# Substitutions in a minibinder against a Knr4/Smi1-like protein

The target is a Knr4/Smi1-like domain-containing protein from Bacteroidota, possibly a single domain of it. Its binding site consists mostly of loops and helices, with acidic side chains alongside aromatic ones.

Target sequence: MNLLSQHLQFITKKSDHETLNKRFQTRYSYLPDDYLAFLKTYSLLTNQSDTTWFNSIADFNETNDENDFKWNEFEIQSLDAFDGDVEIEQEVKNFWNKHIPIILSVKKGYSYFAINVSEENFGKIYYGDEPEFEEAVLVSNSFTSFIEAIQNKSLKKEYLDLF

Starting minibinder, 82 residues: SRRNRIRGLAMLLYLAEDLLEEVERTGNRAPVSEVIDEYVPSPYVARQLKSHAAPYERQGASAAEALREVIEALEALIEALR

Backbone model:
């Protein structure tokens, strides 16, 4: 049951049984169980204006349309902005190797929420925005707590206003 | 997918609106292509936005006029895809 659609008026569509492809799983070998269960529930989960949305399995599996918004769009933009600076490019890649973007937003500028998959911070939820996407701040200690905080409207107002 | 195409257009729309606000605030008289290159750090995103602005720039539109036309065109494209 999608409690988000009941409280925040999200537009939802139930899963079509798609699974994460091998390219994604090679980069992100272990996902928190609560997040993976959530991914398998919905193929679409977005706010009313479609300006803030959860990445779906289908989004993670998409690879190449020049004009489409990509699940890793902000990683791509960061790498492009630092083209030619190998050290900074590696720092950007290291960040995104540890952070899966779970929610993307274009509602109030470019911003995201990501789930950390490193051993040190496994399952923690971070927020970042333009222009320095990789300067993320901790928002919640788990995906479940994060979803509960959205439902209970206990997040900072600036985060809730994205939905 | 269609939804991700709309989201890509929405990204460009947000940027065009932000640039227009900046141009109007500062009175910047440079051609729209130069404004885009100055303000948008990603050459990939800048190239996409410039492709939408190019017809208006060729017609002699100011940066503000070109950005207003781009905004209207992006809104129409998004609506057509919905």
């Amino acid at each position: 049951m999608n409690l988000l659609s009941q409280h925040l008026q999200f537009i939802t569509k139930k899963s079509d049984h798609e699974t994460l492809n091998k390219r994604f799983q090679t980069r992100y070998s272990y996902l928190p169980d609560d997040y993976l269960a959530f991914l398998k529930t919905y193929s679409l989960l977005t706010n009313q204006s479609d300006t803030t949305w959860f990445n779906s399995i289908a989004d993670f599996n998409e690879t190449n349309d020049e004009n489409d918004f990509k699940w890793n769009e902000f990683e791509i933009q960061s790498l492009d902005a630092f083209d030619g600076d190998v050290e900074i490019e590696q720092e950007v890649k290291n960040f995104w190797n540890k952070h899966i973007p779970i929610i993307l937003s274009v509602k109030k500028g470019y911003s995201y929420f990501a789930i950390n998959v490193s051993e040190e911070n496994f399952g923690k939820i971070y927020y970042g925005d333009e222009p320095e996407f990789e300067e993320a701040v901790l928002v919640s200690n788990s995906f479940t707590s994060f979803i509960e905080a959205i439902q209970n409207k206990s997040l900072k107002k600036e985060y809730l206003d994205l939905f | 997918s269609r939804r991700n195409r709309i989201r890509g257009l929405a990204m460009l729309l947000y940027l065009a609106e932000d640039l227009l606000e900046e141009v109007e605030r500062t009175g910047n008289r440079a051609p729209v292509s130069e404004v885009i290159d100055e303000y948008v750090p990603s050459p990939y995103v800048a190239r996409q936005l410039k492709s939408h602005a190019a017809p208006y720039e060729r017609q002699g539109a100011s940066a503000a006029e070109a950005l207003r036309e781009v905004i209207e065109a992006l809104e129409a494209l998004i609506e057509a895809l919905r």

Every structure and binding outcome here was computed, not measured. Each design was made from, and compared with, the best one so far, called the working design. Substitutions always refer to the binder.

## 1. N4R

Predicted affinity for the N4R variant fell sharply. In binder helix 1, N4 had hydrogen-bonded to target D59 and E62, packed against D68 and paired its backbone with F69. Arginine gave no reliable pose despite the acidic surroundings, perhaps being too long for this network.

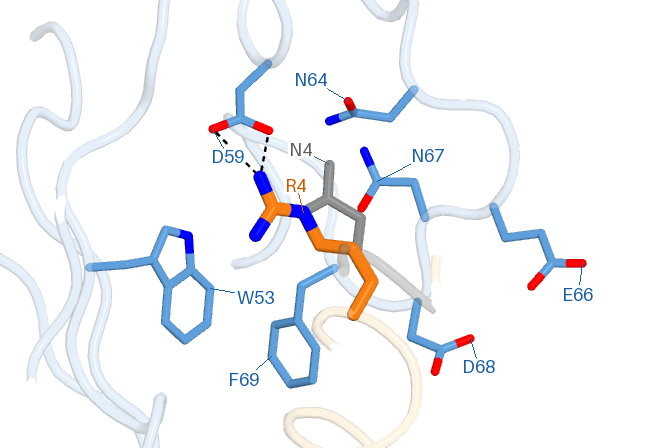
N4R beside target D59, D68 and F69, with the old side chain gray, the new one orange and target residues blue. In every panel, a dashed line is a polar contact in that particular model; the discussion ignores those that don't recur across predictions.

## 2. R82E

Introducing R82E greatly lowered predicted binding. The binder's last residue had only grazed target S49, yet glutamate left no dependable complex. Added negative charge may suit this acidic target poorly, but that faint contact does not explain so large a loss.

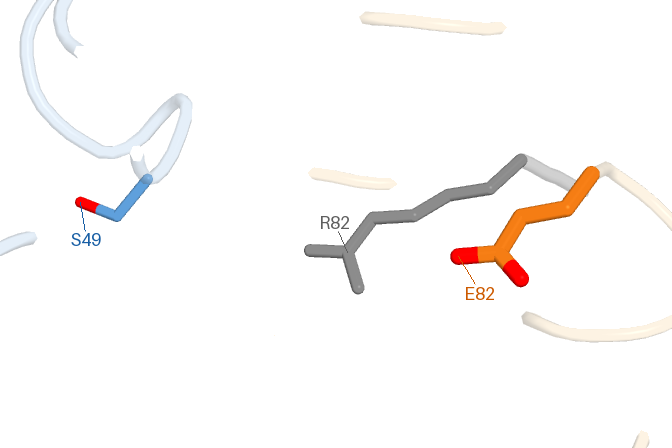
R82E near target S49.

## 3. Q48K

Q48K, in binder helix 3, strongly disfavored modelled binding. Glutamine had lightly brushed target E66 and N67. Lysine could not be placed in a convincing complex, so a nearby acid was evidently not enough to reward positive charge.

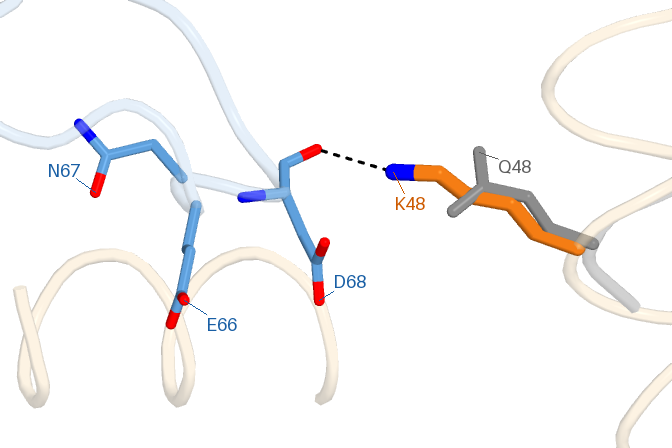
Q48K beside target E66, N67 and D68.

## 4. Q48Y

For Q48Y, the predicted call was much worse. Replacing the same lightly touching glutamine with a ring again left no reliable pose. Both results suggest a preference for a neutral, modestly sized side chain, though the sparse contacts cannot establish why.

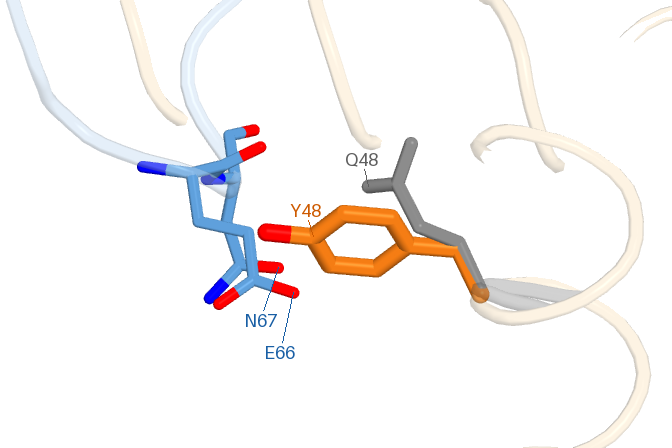
Q48Y laid onto the earlier pose, near target E66 and N67.

## 5. D18E

Modelled engagement of the target by the D18E variant intensified. Neither acid made a steady target contact from helix 1, so the cause was unclear. Elsewhere, binder Y14 gained packing on target K108 and binder Y44 on target D80, while binder R3 lost its packing on target D50. D18E entered the working design.

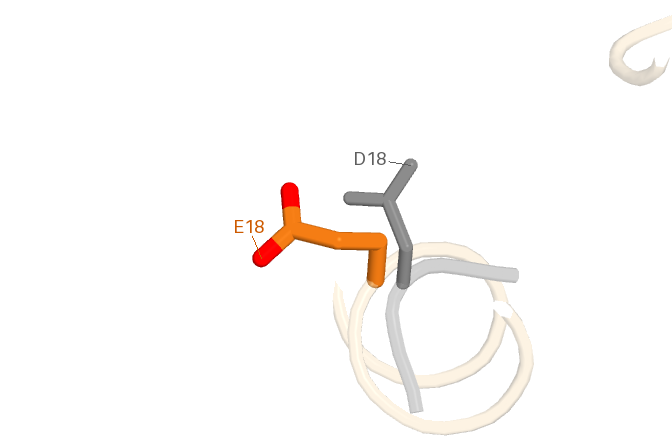
D18E, with no target residue close enough to draw.

## 6. R3V and M11S

The complex bearing R3V and M11S was predicted to be far looser. In helix 1, R3 had packed on target L44 and formed a salt bridge with D50. M11 had rested against target F69, E73 and Y110, with a backbone hydrogen bond to Y110. No trustworthy pose remained; losing the charge, the hydrophobic bulk or both could be responsible.

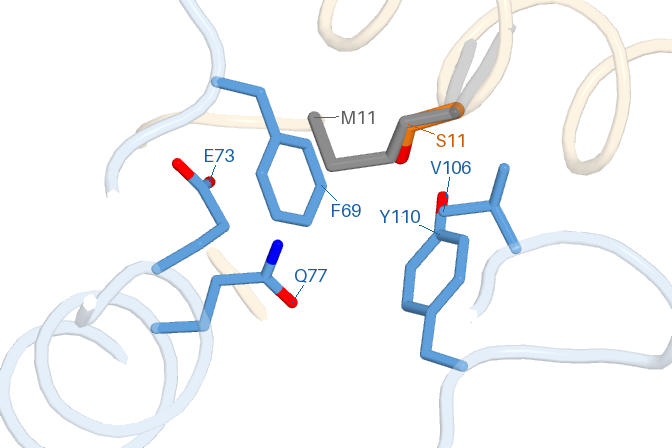
M11S laid onto the earlier pose, among target F69, E73, V106 and Y110.

## 7. R5H

Predicted affinity for the R5H variant went down. In the working design, this helix 1 arginine packed against target N67, whereas histidine only skimmed N67 and D68. New packing of binder L15 on target Y110 apparently did not compensate for the shorter, largely uncharged side chain.

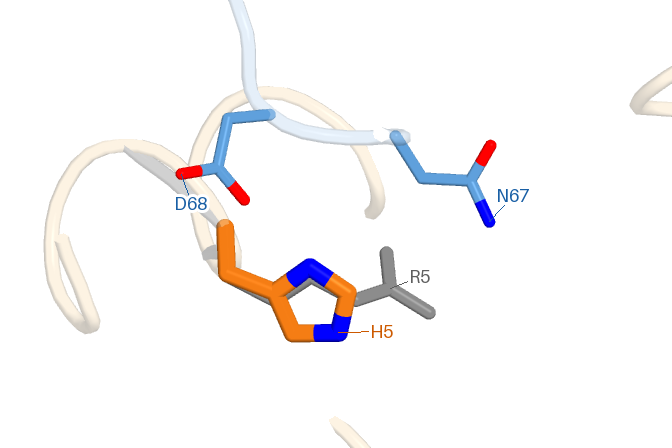
R5H beside target N67 and D68.

## 8. L15N

Introducing L15N lowered predicted binding steeply. Leucine had made just a glancing contact with target Y110, and asparagine yielded no credible pose. The contact alone explains little, although asparagine's poor helix-forming tendency might have unsettled helix 1.

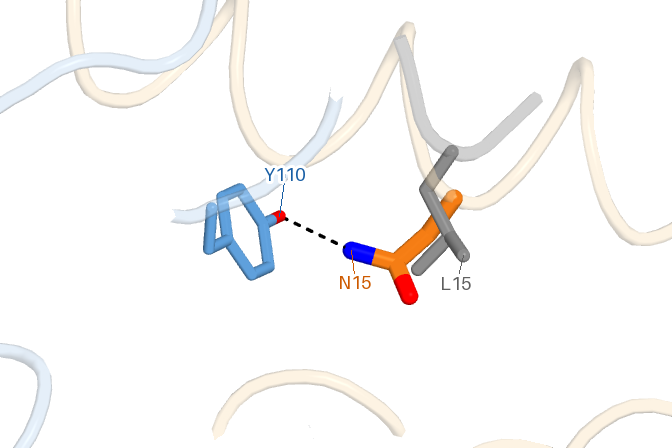
L15N near target Y110.

## 9. R5H and Y44R

Together, R5H and Y44R favored predicted binding. H5 again traded packing on target N67 for light contact with N67 and D68. In helix 3, Y44 had hydrogen-bonded to target K70 and packed on I76 and D80. R44 instead formed a salt bridge with target E73, despite the like charge of K70 nearby, and kept the backbone hydrogen bond to D80. Binder S42 gained packing on target D80, and binder Q48 a hydrogen bond to the backbone of target E66.

Because R5H alone had fared worse, the gain pointed to Y44R, plausibly through its salt bridge. Both substitutions were carried forward.

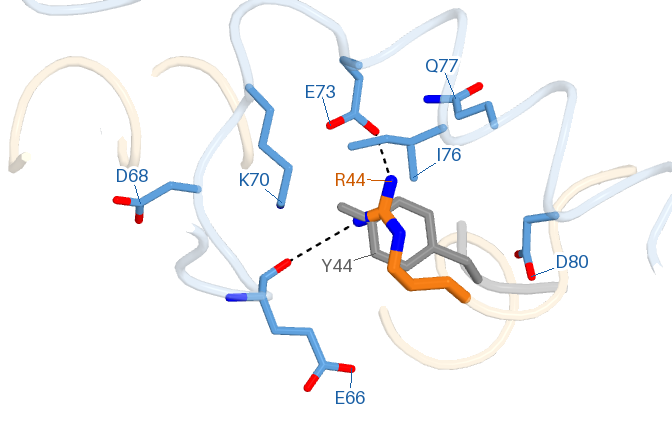
Y44R among target K70, E73, I76 and D80.

## 10. Y14Q

For Y14Q, the computed call was better. In helix 1, tyrosine had packed on target K108, G109 and Y110; glutamine exchanged K108 for V106. Binder M11 also reached target V106, binder R7 gained a salt bridge with target D59, and binder S1 added a hydrogen bond to target E62. The slimmer side chain may have let the helix settle more closely. Y14Q joined the working design.

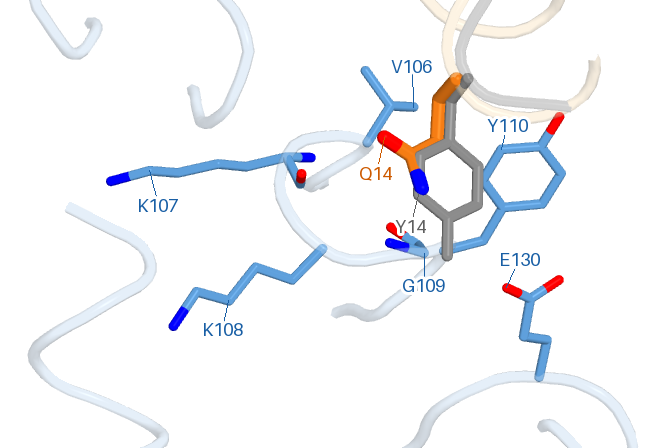
Y14Q against target V106, K108, G109 and Y110.

## 11. A30R

Predicted engagement by the A30R variant persisted about unchanged. Neither side chain made steady target contact from this binder loop, so the added charge presumably had no partner. The substitution was not kept.

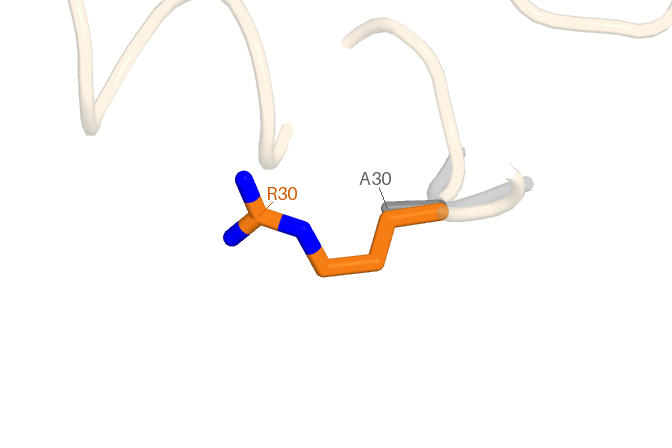
A30R, with no target residue within drawing range.

## 12. A61L and E69R

The complex bearing A61L and E69R was predicted to be about as tight as the working design's. These binder positions, in a loop and helix 4 respectively, had no lasting target contact before or after, which probably explains the tolerance. Neither substitution was retained.

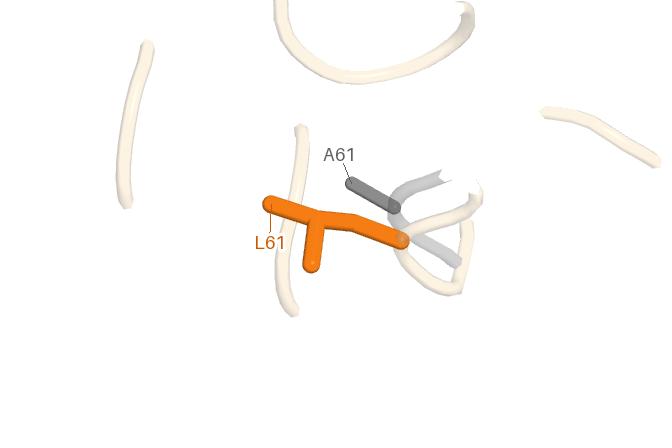
A61L, with no target residue near enough to show.

## 13. S1D and N4F

Predicted affinity for the variant with S1D and N4F dropped greatly. Binder S1 had hydrogen-bonded to target E62 and D68, next to the polar network of binder N4. No reliable pose survived. Aspartate may have been repelled by those acids, and phenylalanine cannot reproduce asparagine's side-chain hydrogen bonds, but their effects were not separated.

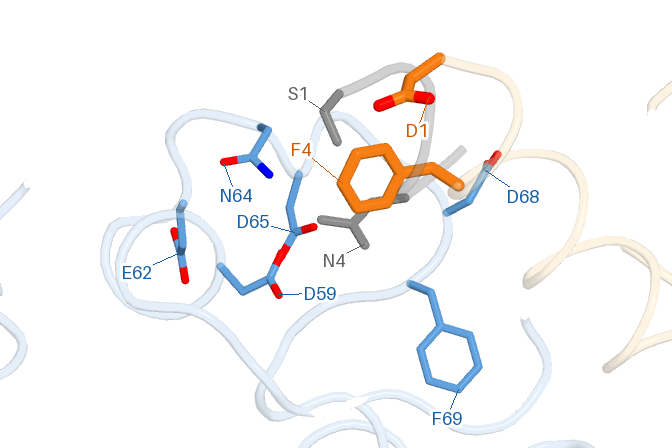
S1D and N4F near target D59, E62, D68 and F69.

## 14. R44L and Q48M

Introducing R44L and Q48M markedly weakened predicted binding and left no convincing pose. Leucine could not supply R44's salt bridge to target E73, nor methionine the side-chain hydrogen bonding available to Q48, which had bonded to the backbone of target E66. Either loss might have mattered.

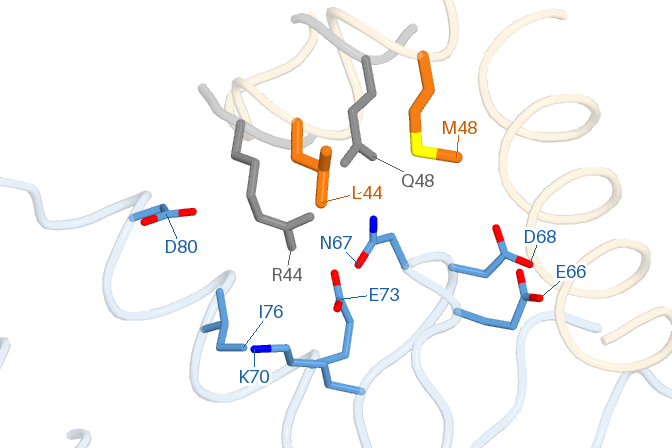
R44L and Q48M near target E66, K70, E73 and D80.

## 15. N4R

N4R, now in the updated working design, strongly disfavored predicted binding. N4 had still been bonded to target D59, E62 and F69, and arginine again produced no dependable complex. The intervening substitutions had not made this position more forgiving.

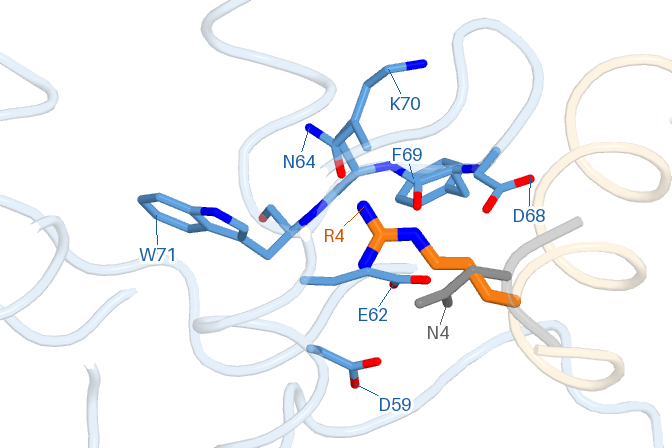
N4R laid onto the earlier pose, near target D59, E62, D68 and F69.

## 16. Q14M and L15M

For Q14M with L15M, the predicted call was far worse. M14 retained packing on target Y110 but lost V106 and G109, and M15 lost leucine's faint contact with Y110. Binder R7 gave up its packing on target D50 and salt bridge with D59, while binder M11 lost target V106. Binder H5 gained a hydrogen bond to target D68. The pattern suggests a less well seated helix 1, without singling out either methionine.

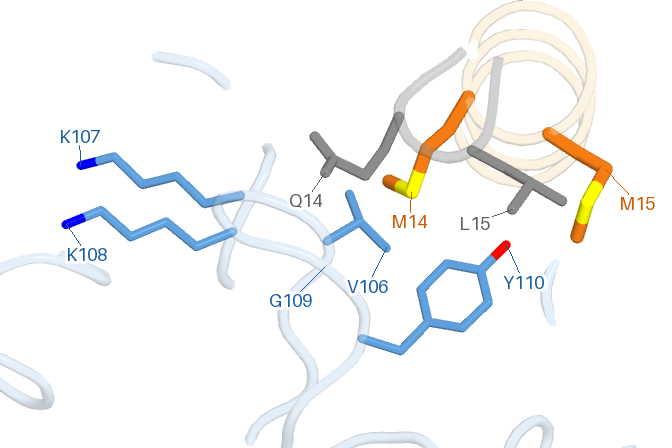
Q14M and L15M beside target V106, G109 and Y110.

## What the predictions favor

Design 10 was the best overall. It carried R5H, Y14Q, D18E and Y44R, and its confidently modelled complex was predicted to bind far better than the start.

Final sequence: SRRNHIRGLAMLLQLAEELLEEVERTGNRAPVSEVIDEYVPSPRVARQLKSHAAPYERQGASAAEALREVIEALEALIEALR

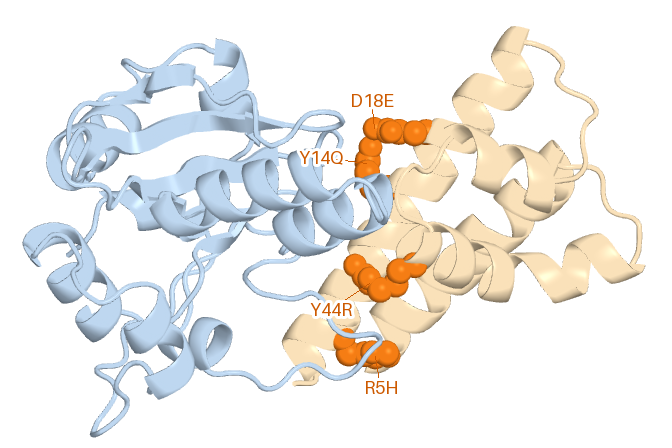
The whole final complex, with the target pale blue, the binder pale orange and side chains that differ from the start as orange spheres.

Along binder helix 1, the predictions favor arginines at 3 and 7 facing target D50, with R7 also reaching D59, and small, neutral hydrogen bonders at 1 and 4 facing the acidic patch around target E62. They favor hydrophobic M11 against target F69, V106 and Y110, with glutamine at 14 and leucine at 15.

Around binder helix 3, the favored arrangement sets S42, P43 and V45 against target Q77 and D80, pairs arginine at 44 with target E73, and offers glutamine at 48 to the backbone of target E66.

The changes to avoid are bulk at binder position 4, lysine or tyrosine at 48, asparagine at 15, and glutamate at 82, where the final arginine hydrogen-bonded to the backbone of target S49. Even against this acidic surface, the predictions favor positive charge only where it fits and reaches a partner.